Side-chain choices in a minibinder for a PTS EIIB domain

The starting design is a 64-residue minibinder that lays two helices and their connecting loop against its target, a PTS EIIB type-3 domain-containing protein from Bacillota. Nothing here is measured in a lab: every structure and every outcome is a computed prediction.

Target sequence: MKITLLSKPGFSGNMLVRKIEEVAKSQLMDIEVFLNEHLQEADVVLLTPQRSEDLKEIKKVVKVPVAVISLKDYGLLDGSSIIKYAKQLIQK

Starting design: SMSADELFLAFVDAADDNGLLPSLDLRGIYLAFQNGRVDLIKEFVKEHPDKFSKEFIEDLEAFN

The predicted pose of the binder on its target:
Amino acid sequence: MKITLLSKPGFSGNMLVRKIEEVAKSQLMDIEVFLNEHLQEADVVLLTPQRSEDLKEIKKVVKVPVAVISLKDYGLLDGSSIIKYAKQLIQK
Amino acid sequence: SMSADELFLAFVDAADDNGLLPSLDLRGIYLAFQNGRVDLIKEFVKEHPDKFSKEFIEDLEAFN
């Protein structure tokens, strides 16, 4: 599964990518995470809360599911909940 | 006035924009806002008055 994470410039996006990758590795999941890149190659696109205003624009340029990560999952850096959310979006 | 969620996000954005985020416990800060235990966050903001807007400082002081 290919996830593109869209975040604002800064360190917080990297922190979140690392947590998602740590969970994927520990659970032997075939997950690739891209930070602010490879939008057309993704199976799902996730926006950080700071990017929520861009949701409609991003939906216009991709055919895959696009959603905003909850503030709780972002603030807790909850890689497991984010992966679960991504899988649920793809199954719809 | 700003909610706990709004204050948390504004804090994170200001801290990240100013290169402060790598030295901070983001999860602990999120929980502090959710539990209304922001005294240490208020002290941190006062130590960096040039990195936070006056509006944010006022909203943070009004929180609780």
């Amino acid at each position: 599964m290919k996830i593109t994470l869209l975040s604002k410039p800064g360190f917080s996006g990297n922190m979140l990518v690392r947590k998602i990758e740590e969970v994927a590795k520990s659970q032997l999941m075939d997950i690739e995470v891209f930070l602010n890149e490879h939008l057309q190659e993704a199976d799902v696109v996730l926006l950080t809360p700071q990017r929520s205003e861009d949701l409609k624009e991003i939906k216009k340029v991709v055919k895959v599911p696009v959603a905003v990560i909850s503030l709780k999952d972002y603030g807790l850096l909850d890689g497991s909940s984010i992966i679960k959310y991504a899988k649920q979006l793809i199954q719809k | 006035s700003m909610s706990a969620d709004e204050l948390f996000l504004a804090f994170v954005d200001a801290a990240d924009d100013n290169g402060l985020l790598p030295s901070l416990d983001l999860r602990g800060i999120y929980l502090a806002f959710q539990n209304g235990r922001v005294d240490l966050i208020k002290e941190f903001v006062k130590e960096h008055p040039d990195k936070f807007s006056k509006e944010f400082i006022e909203d943070l002081e009004a929180f609780n």

The binder's first helix has two jobs. Its Asp5, Phe8 and Leu9 rest on a target surface formed by Pro49, Gln50, Leu71, Tyr74 and Gly75. Farther along, its Asp13 and Asp17 form salt bridges with target Lys8, while its Asp16 hydrogen-bonds to target Phe11 and Ser12.

In the binder's loop, Leu21 and Pro22 cover target Phe11, Ser12 and Met15. The second helix then sets Leu26, Arg27, Tyr30 and Leu31 against a largely hydrophobic target patch made up of Met15, Leu71, Lys72, Gly75, Leu76 and Leu77. Each design below makes one substitution in the working design, meaning the best so far, and is compared with it.

1. Q: Would you estimate that L9F improves, impairs or maintains binding? A: It likely impairs it, by a large predicted margin. Binder Leu9 sits in the first helix against target Pro49 and Gln50. With phenylalanine there, the binder can no longer be placed reliably on the target. Both side chains are hydrophobic, so the trouble may be the ring's size and rigidity. Leucine stays.

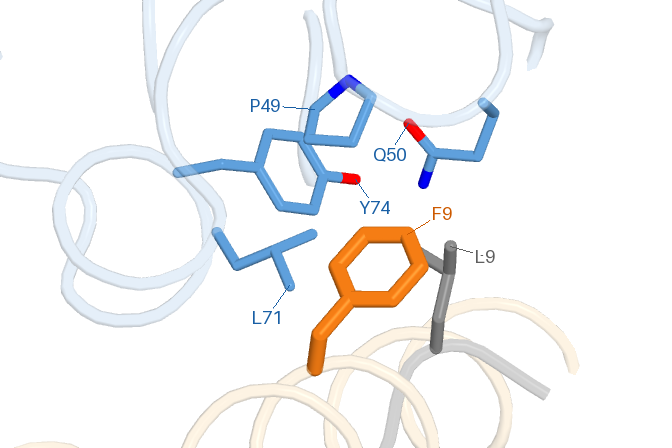
L9F, with the old side chain in gray, the new one in orange, and target Pro49, Gln50, Leu71 and Tyr74 in blue. Each close-up shows one of several predicted models, with close polar atoms joined by dashes; the discussion ignores those that don't recur across predictions.

2. Q: What would you expect if K42R were applied to the binder? A: Expect roughly unchanged binding. Position 42 lies in the binder's third helix, and neither lysine nor arginine keeps up any contact with the target. Trading one long, positive side chain for another away from the interface plausibly changes little. The substitution is not carried forward.

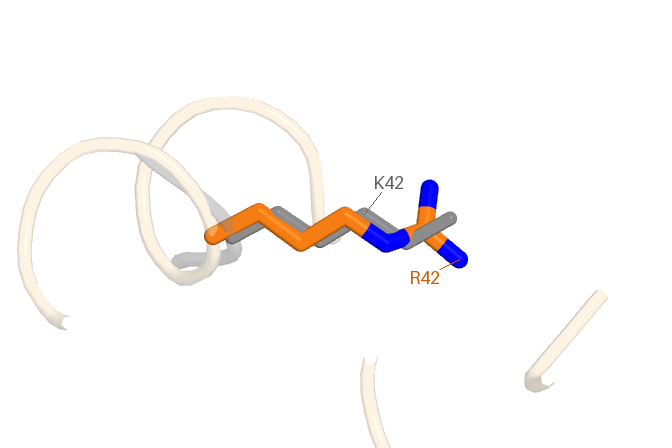
K42R, with no target residue near enough to be drawn.

3. Q: Could you tell me whether L31Y improves affinity for the target? A: No, predicted affinity drops. Leu31, in the binder's second helix, leans on target Leu76, and tyrosine does too, so the contacts alone don't explain the loss. A branched aliphatic side chain may simply fit this leucine better than a flat ring with a polar tip. The working design keeps Leu31.

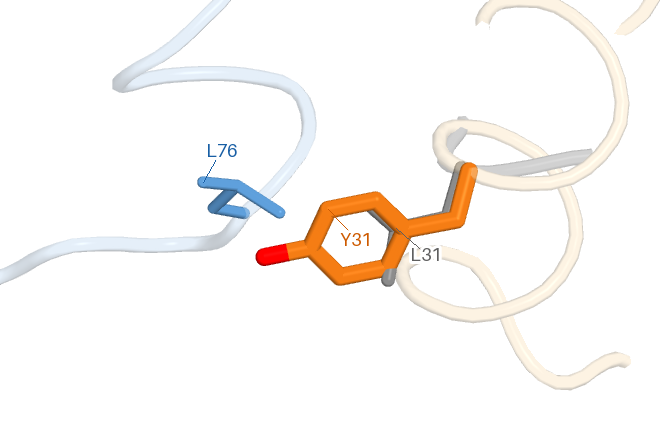
L31Y beside target Leu76.

4. Q: How would you rate Q34M as a modification? A: Most likely beneficial, as predicted binding improves. Gln34, in the binder's second helix, has no lasting contact with the target, whereas methionine just grazes target Leu71. Elsewhere, binder Leu9 gains contact with target Tyr74, and binder Asp17 loses its salt bridge to target Lys8. A nonpolar side chain may suit the rim of this hydrophobic patch, though so light a touch is only a partial explanation. Q34M joins the working design.

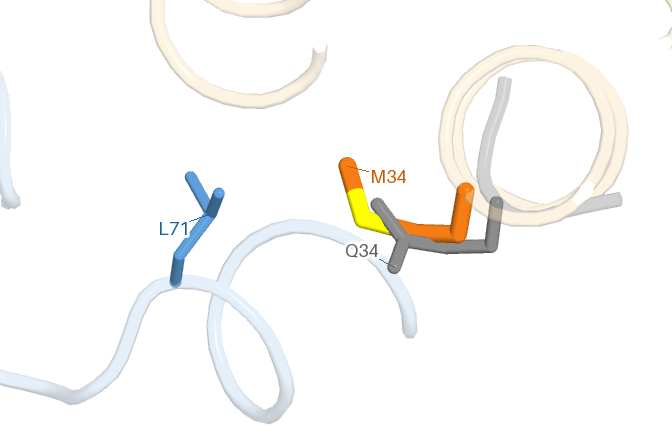
Q34M beside target Leu71.

5. Q: With Met34 in place, is L9F an upgrade over the working design? A: No, it's predicted to be a large downgrade. Binder Leu9 now nestles among target Pro49, Gln50, Leu71 and Tyr74, and phenylalanine again leaves the complex without a trustworthy arrangement. The same result in two backgrounds suggests that this space suits leucine and has little room for a ring. Leu9 remains.

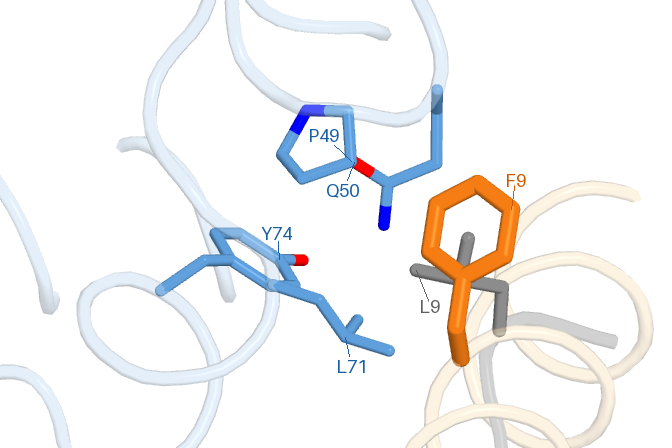
L9F among target Pro49, Gln50, Leu71 and Tyr74.

6. Q: Is R27Y likely to improve, impair or maintain binding? A: It is predicted to impair binding severely. Arg27, in the binder's second helix, lies against target Leu76, but the tyrosine design has no dependable placement from which to read contacts. Arginine's flexible stem can cover a hydrophobic neighbour while its charge stays in water, something a stiff ring may be unable to copy. Arginine is retained.

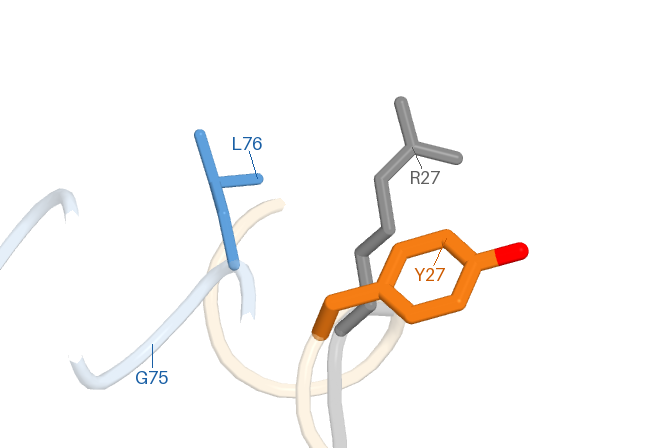
R27Y near target Gly75 and Leu76.

7. Q: What would you expect from D16E? A: Expect weaker binding. Asp16, in the binder's first helix, touches target Gly10 and Phe11 and hydrogen-bonds to the backbone of Phe11 and Ser12, as well as to the Ser12 side chain. Glutamate keeps those bonds but rests on Ser12 instead of Phe11. Binder Leu21 trades target Met15 for Phe11, while binder Leu9 and Asp13 lose their packing against target Tyr74 and Gln50, respectively. The extra carbon seems to preserve the bonds at the expense of the surrounding fit. Asp16 stays.

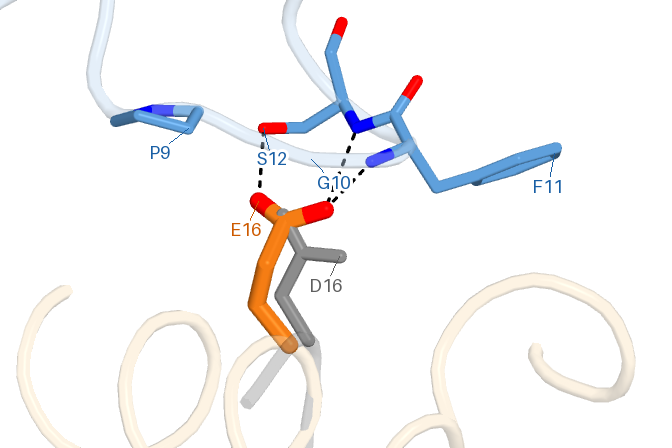
D16E with target Pro9, Gly10, Phe11 and Ser12.

8. Q: Can you say whether Y30W improves affinity? A: No, modelled affinity falls sharply. From the binder's second helix, Tyr30 spans target Leu71, Lys72, Gly75 and Leu76. Tryptophan loses Leu71 while keeping the others, and binder Asp13 stops packing against target Gln50. The larger ring system probably cannot settle into the same place, so being aromatic is not enough. The substitution is set aside.

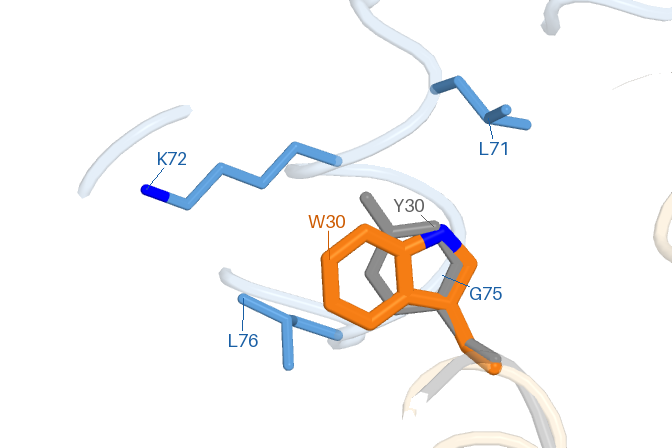
Y30W against target Leu71, Lys72, Gly75 and Leu76.

9. Q: How does P22L rate as a change to the binder? A: Most likely harmful, with weaker binding predicted. Pro22, in the binder's loop, rests on target Phe11. Leucine reaches the same ring, but binder Asp13 no longer packs against target Lys8. Proline restricts the backbone, so it may be holding the loop in a useful shape as well as supplying a contact. The working design keeps it.

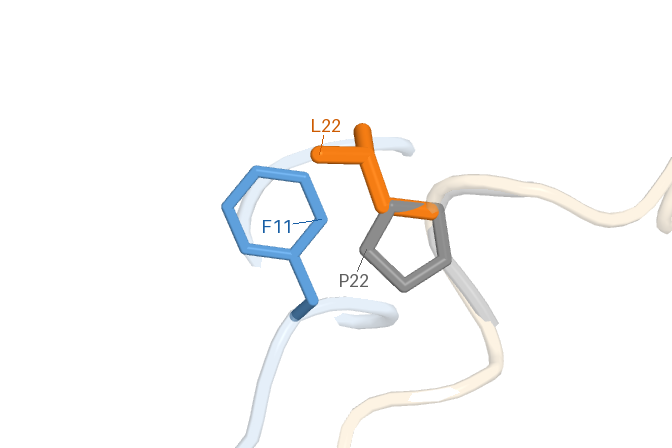
P22L beside target Phe11.

10. Q: Is L40D an upgrade over the working design? A: Yes, it's a predicted upgrade. Position 40 is in the binder's third helix, where neither leucine nor aspartate consistently touches the target, so contacts don't account for the gain. An effect on helix arrangement or overall charge is possible, but that is conjecture. L40D is carried forward along with Q34M.

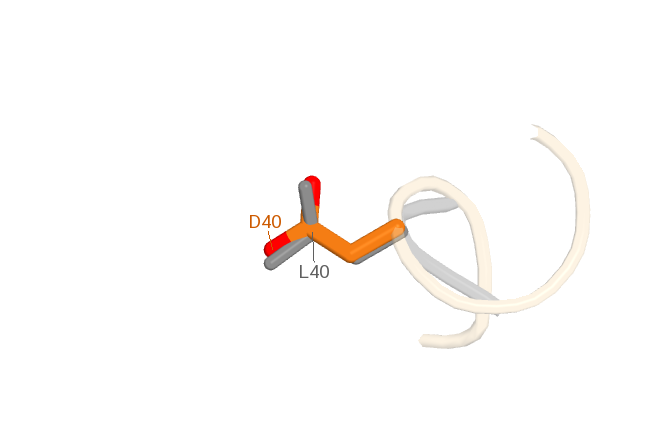
L40D, with no target residue close enough to appear.

11. Q: What is your estimate for D5Y: improved, impaired or maintained binding? A: Greatly impaired, according to the prediction. Asp5, early in the binder's first helix, sits against target Leu71. Tyrosine might seem a natural partner for leucine, yet no convincing bound arrangement emerges. The ring may be too bulky, or the binder may miss a negative charge that is generally favorable near the start of a helix. Asp5 is kept.

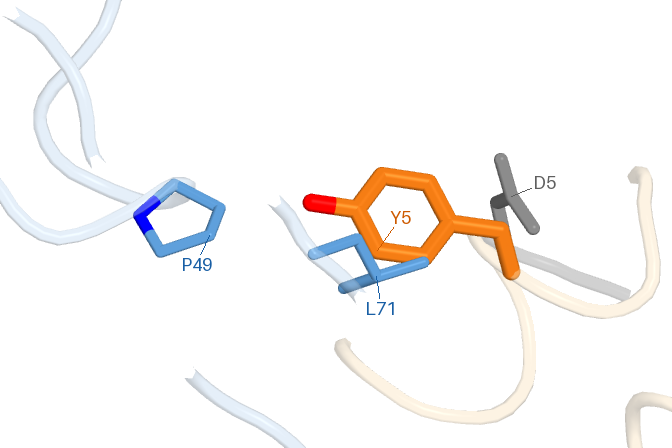
D5Y laid onto the earlier design's pose, with target Pro49 and Leu71.

12. Q: What would you expect if D16G were made in the working design? A: Expect much weaker binding. Binder Asp16 contacts target Gly10 and hydrogen-bonds to Phe11 and Ser12, while glycine keeps no stable hold on the target. Binder Leu21 picks up target Phe11, and binder Arg27 is no longer near the similarly charged target Lys19, but these shifts do not compensate. Losing the carboxylate probably removes an anchor, and glycine may also loosen the helix. Aspartate stays.

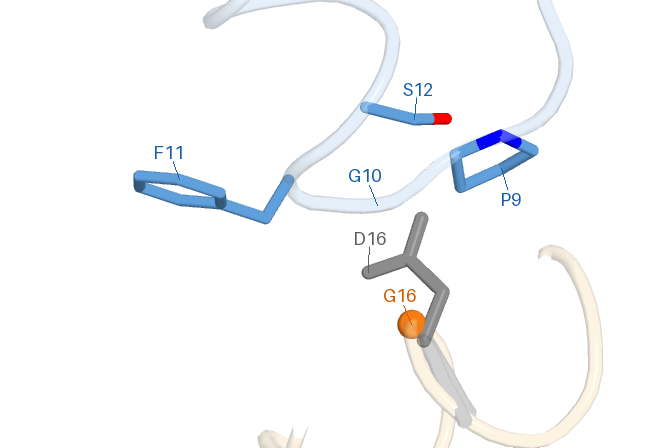
D16G with target Pro9, Gly10, Phe11 and Ser12.

13. Q: Would you tell me whether R27Y improves affinity now that Asp40 is present? A: No, predicted affinity drops steeply. Binder Arg27 touches target Leu76 but also lies near target Lys19, another positive charge. Tyrosine removes that pairing and still reaches Leu76, yet binder Leu31 loses its own contact with that leucine. The ring may disturb local packing enough to outweigh any relief from repulsion. Arg27 remains.

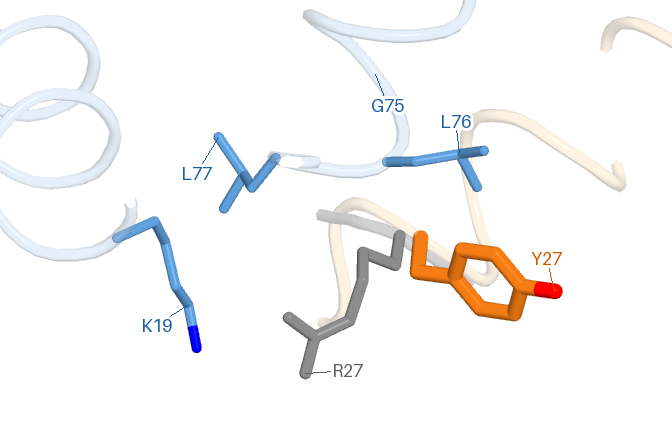
R27Y with target Lys19, Gly75, Leu76 and Leu77.

14. Q: How would you rate Y30K? A: Very harmful to predicted binding. Binder Tyr30 covers target Leu71, Lys72, Gly75 and Leu76, whereas with lysine it is uncertain how the binder sits at all. Lysine lacks the ring's broad face and would bring a positive charge toward target Lys72. Together with the tryptophan result, this suggests a site that favors a ring of about tyrosine's size. Tyr30 is retained.

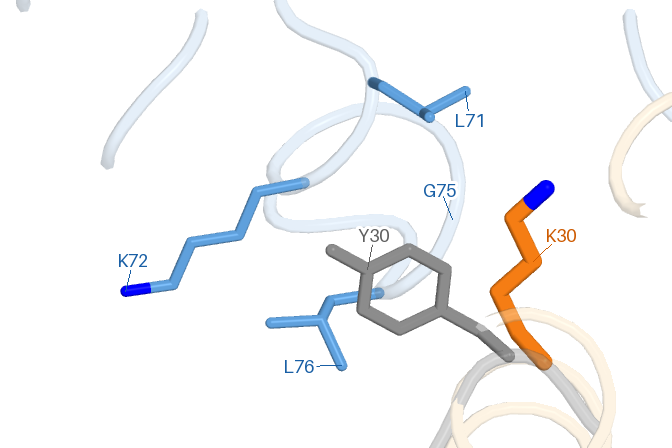
Y30K with target Leu71, Lys72, Gly75 and Leu76.

15. Q: Is L26F an upgrade over the working design? A: Yes, it is computed to be one. Leu26, in the binder's second helix, touches target Met15 and Leu77. Phenylalanine keeps both and extends to target Tyr74 and Gly75, while binder Arg27 gains a hydrogen bond to the backbone of target Leu76. The ring appears to fill hydrophobic space that leucine leaves open. L26F enters the working design.

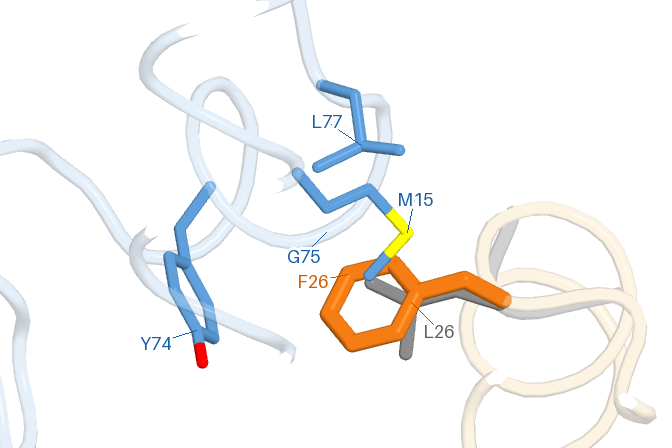
L26F among target Met15, Tyr74, Gly75 and Leu77.

16. Q: Would you estimate that D16L improves, impairs or maintains binding? A: It likely impairs it, and the predicted loss is large. Leucine touches target Phe11 and Ser12 but makes none of binder Asp16's hydrogen bonds to them, and binder Asp13 loses its packing against target Gln50. Alongside the glutamate and glycine results, this suggests that the site needs both a hydrogen-bond acceptor and a short reach. Asp16 stays.

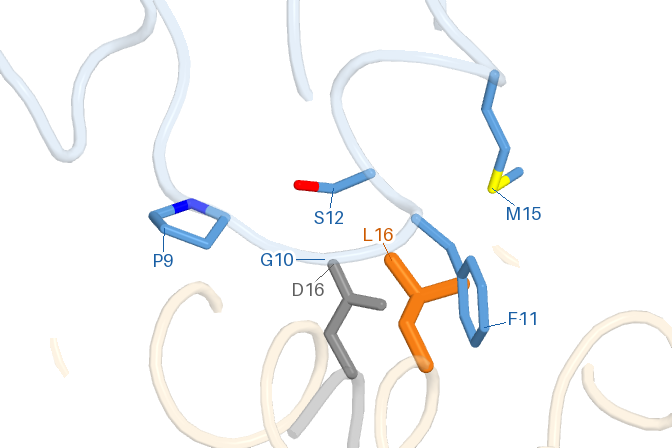
D16L with target Pro9, Gly10, Phe11, Ser12 and Met15.

The best design overall carries Q34M, L40D and L26F. It is predicted to bind far better than the start, and its interface is modelled with confidence.

Final design: SMSADELFLAFVDAADDNGLLPSLDFRGIYLAFMNGRVDDIKEFVKEHPDKFSKEFIEDLEAFN

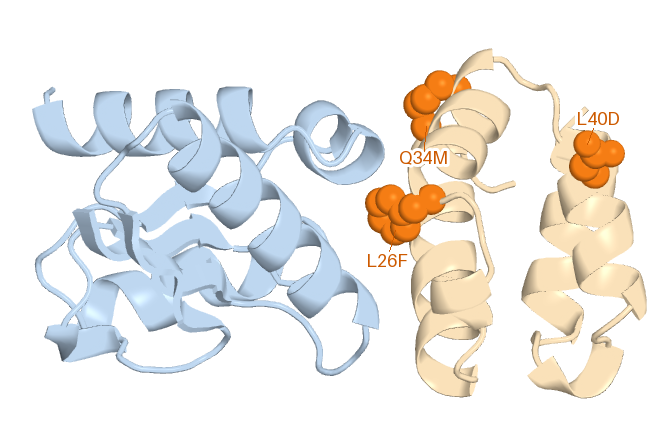
The whole final complex, with the target in pale blue, the binder in pale orange and the side chains that differ from the start as orange spheres.

So what does this target want from a binder? On the polar side, the predictions favor aspartate at binder position 16, where it bonds to target Phe11 and Ser12. Binder Asp13 adds a salt bridge to target Lys8 and a hydrogen bond to Gln50, and binder Phe8 and Leu21 supply packing, though none of these three is varied here.

On the hydrophobic side, the predictions favor matching shape to each binder position: leucine at 9 and 31, proline at 22, phenylalanine at 26, arginine at 27 and tyrosine at 30, with aspartate at 5 on the edge. Met34 and Asp40 are also favored, although neither is a steady part of the final interface and their roles remain uncertain.

The predictions argue against phenylalanine at 9, tyrosine at 5, 27 or 31, leucine at 22, tryptophan or lysine at 30, and lengthening or removing the acidic side chain at 16. Among the larger aromatic side chains tried, they favor only the one at position 26, where the ring reaches new target surface while keeping the contacts already there.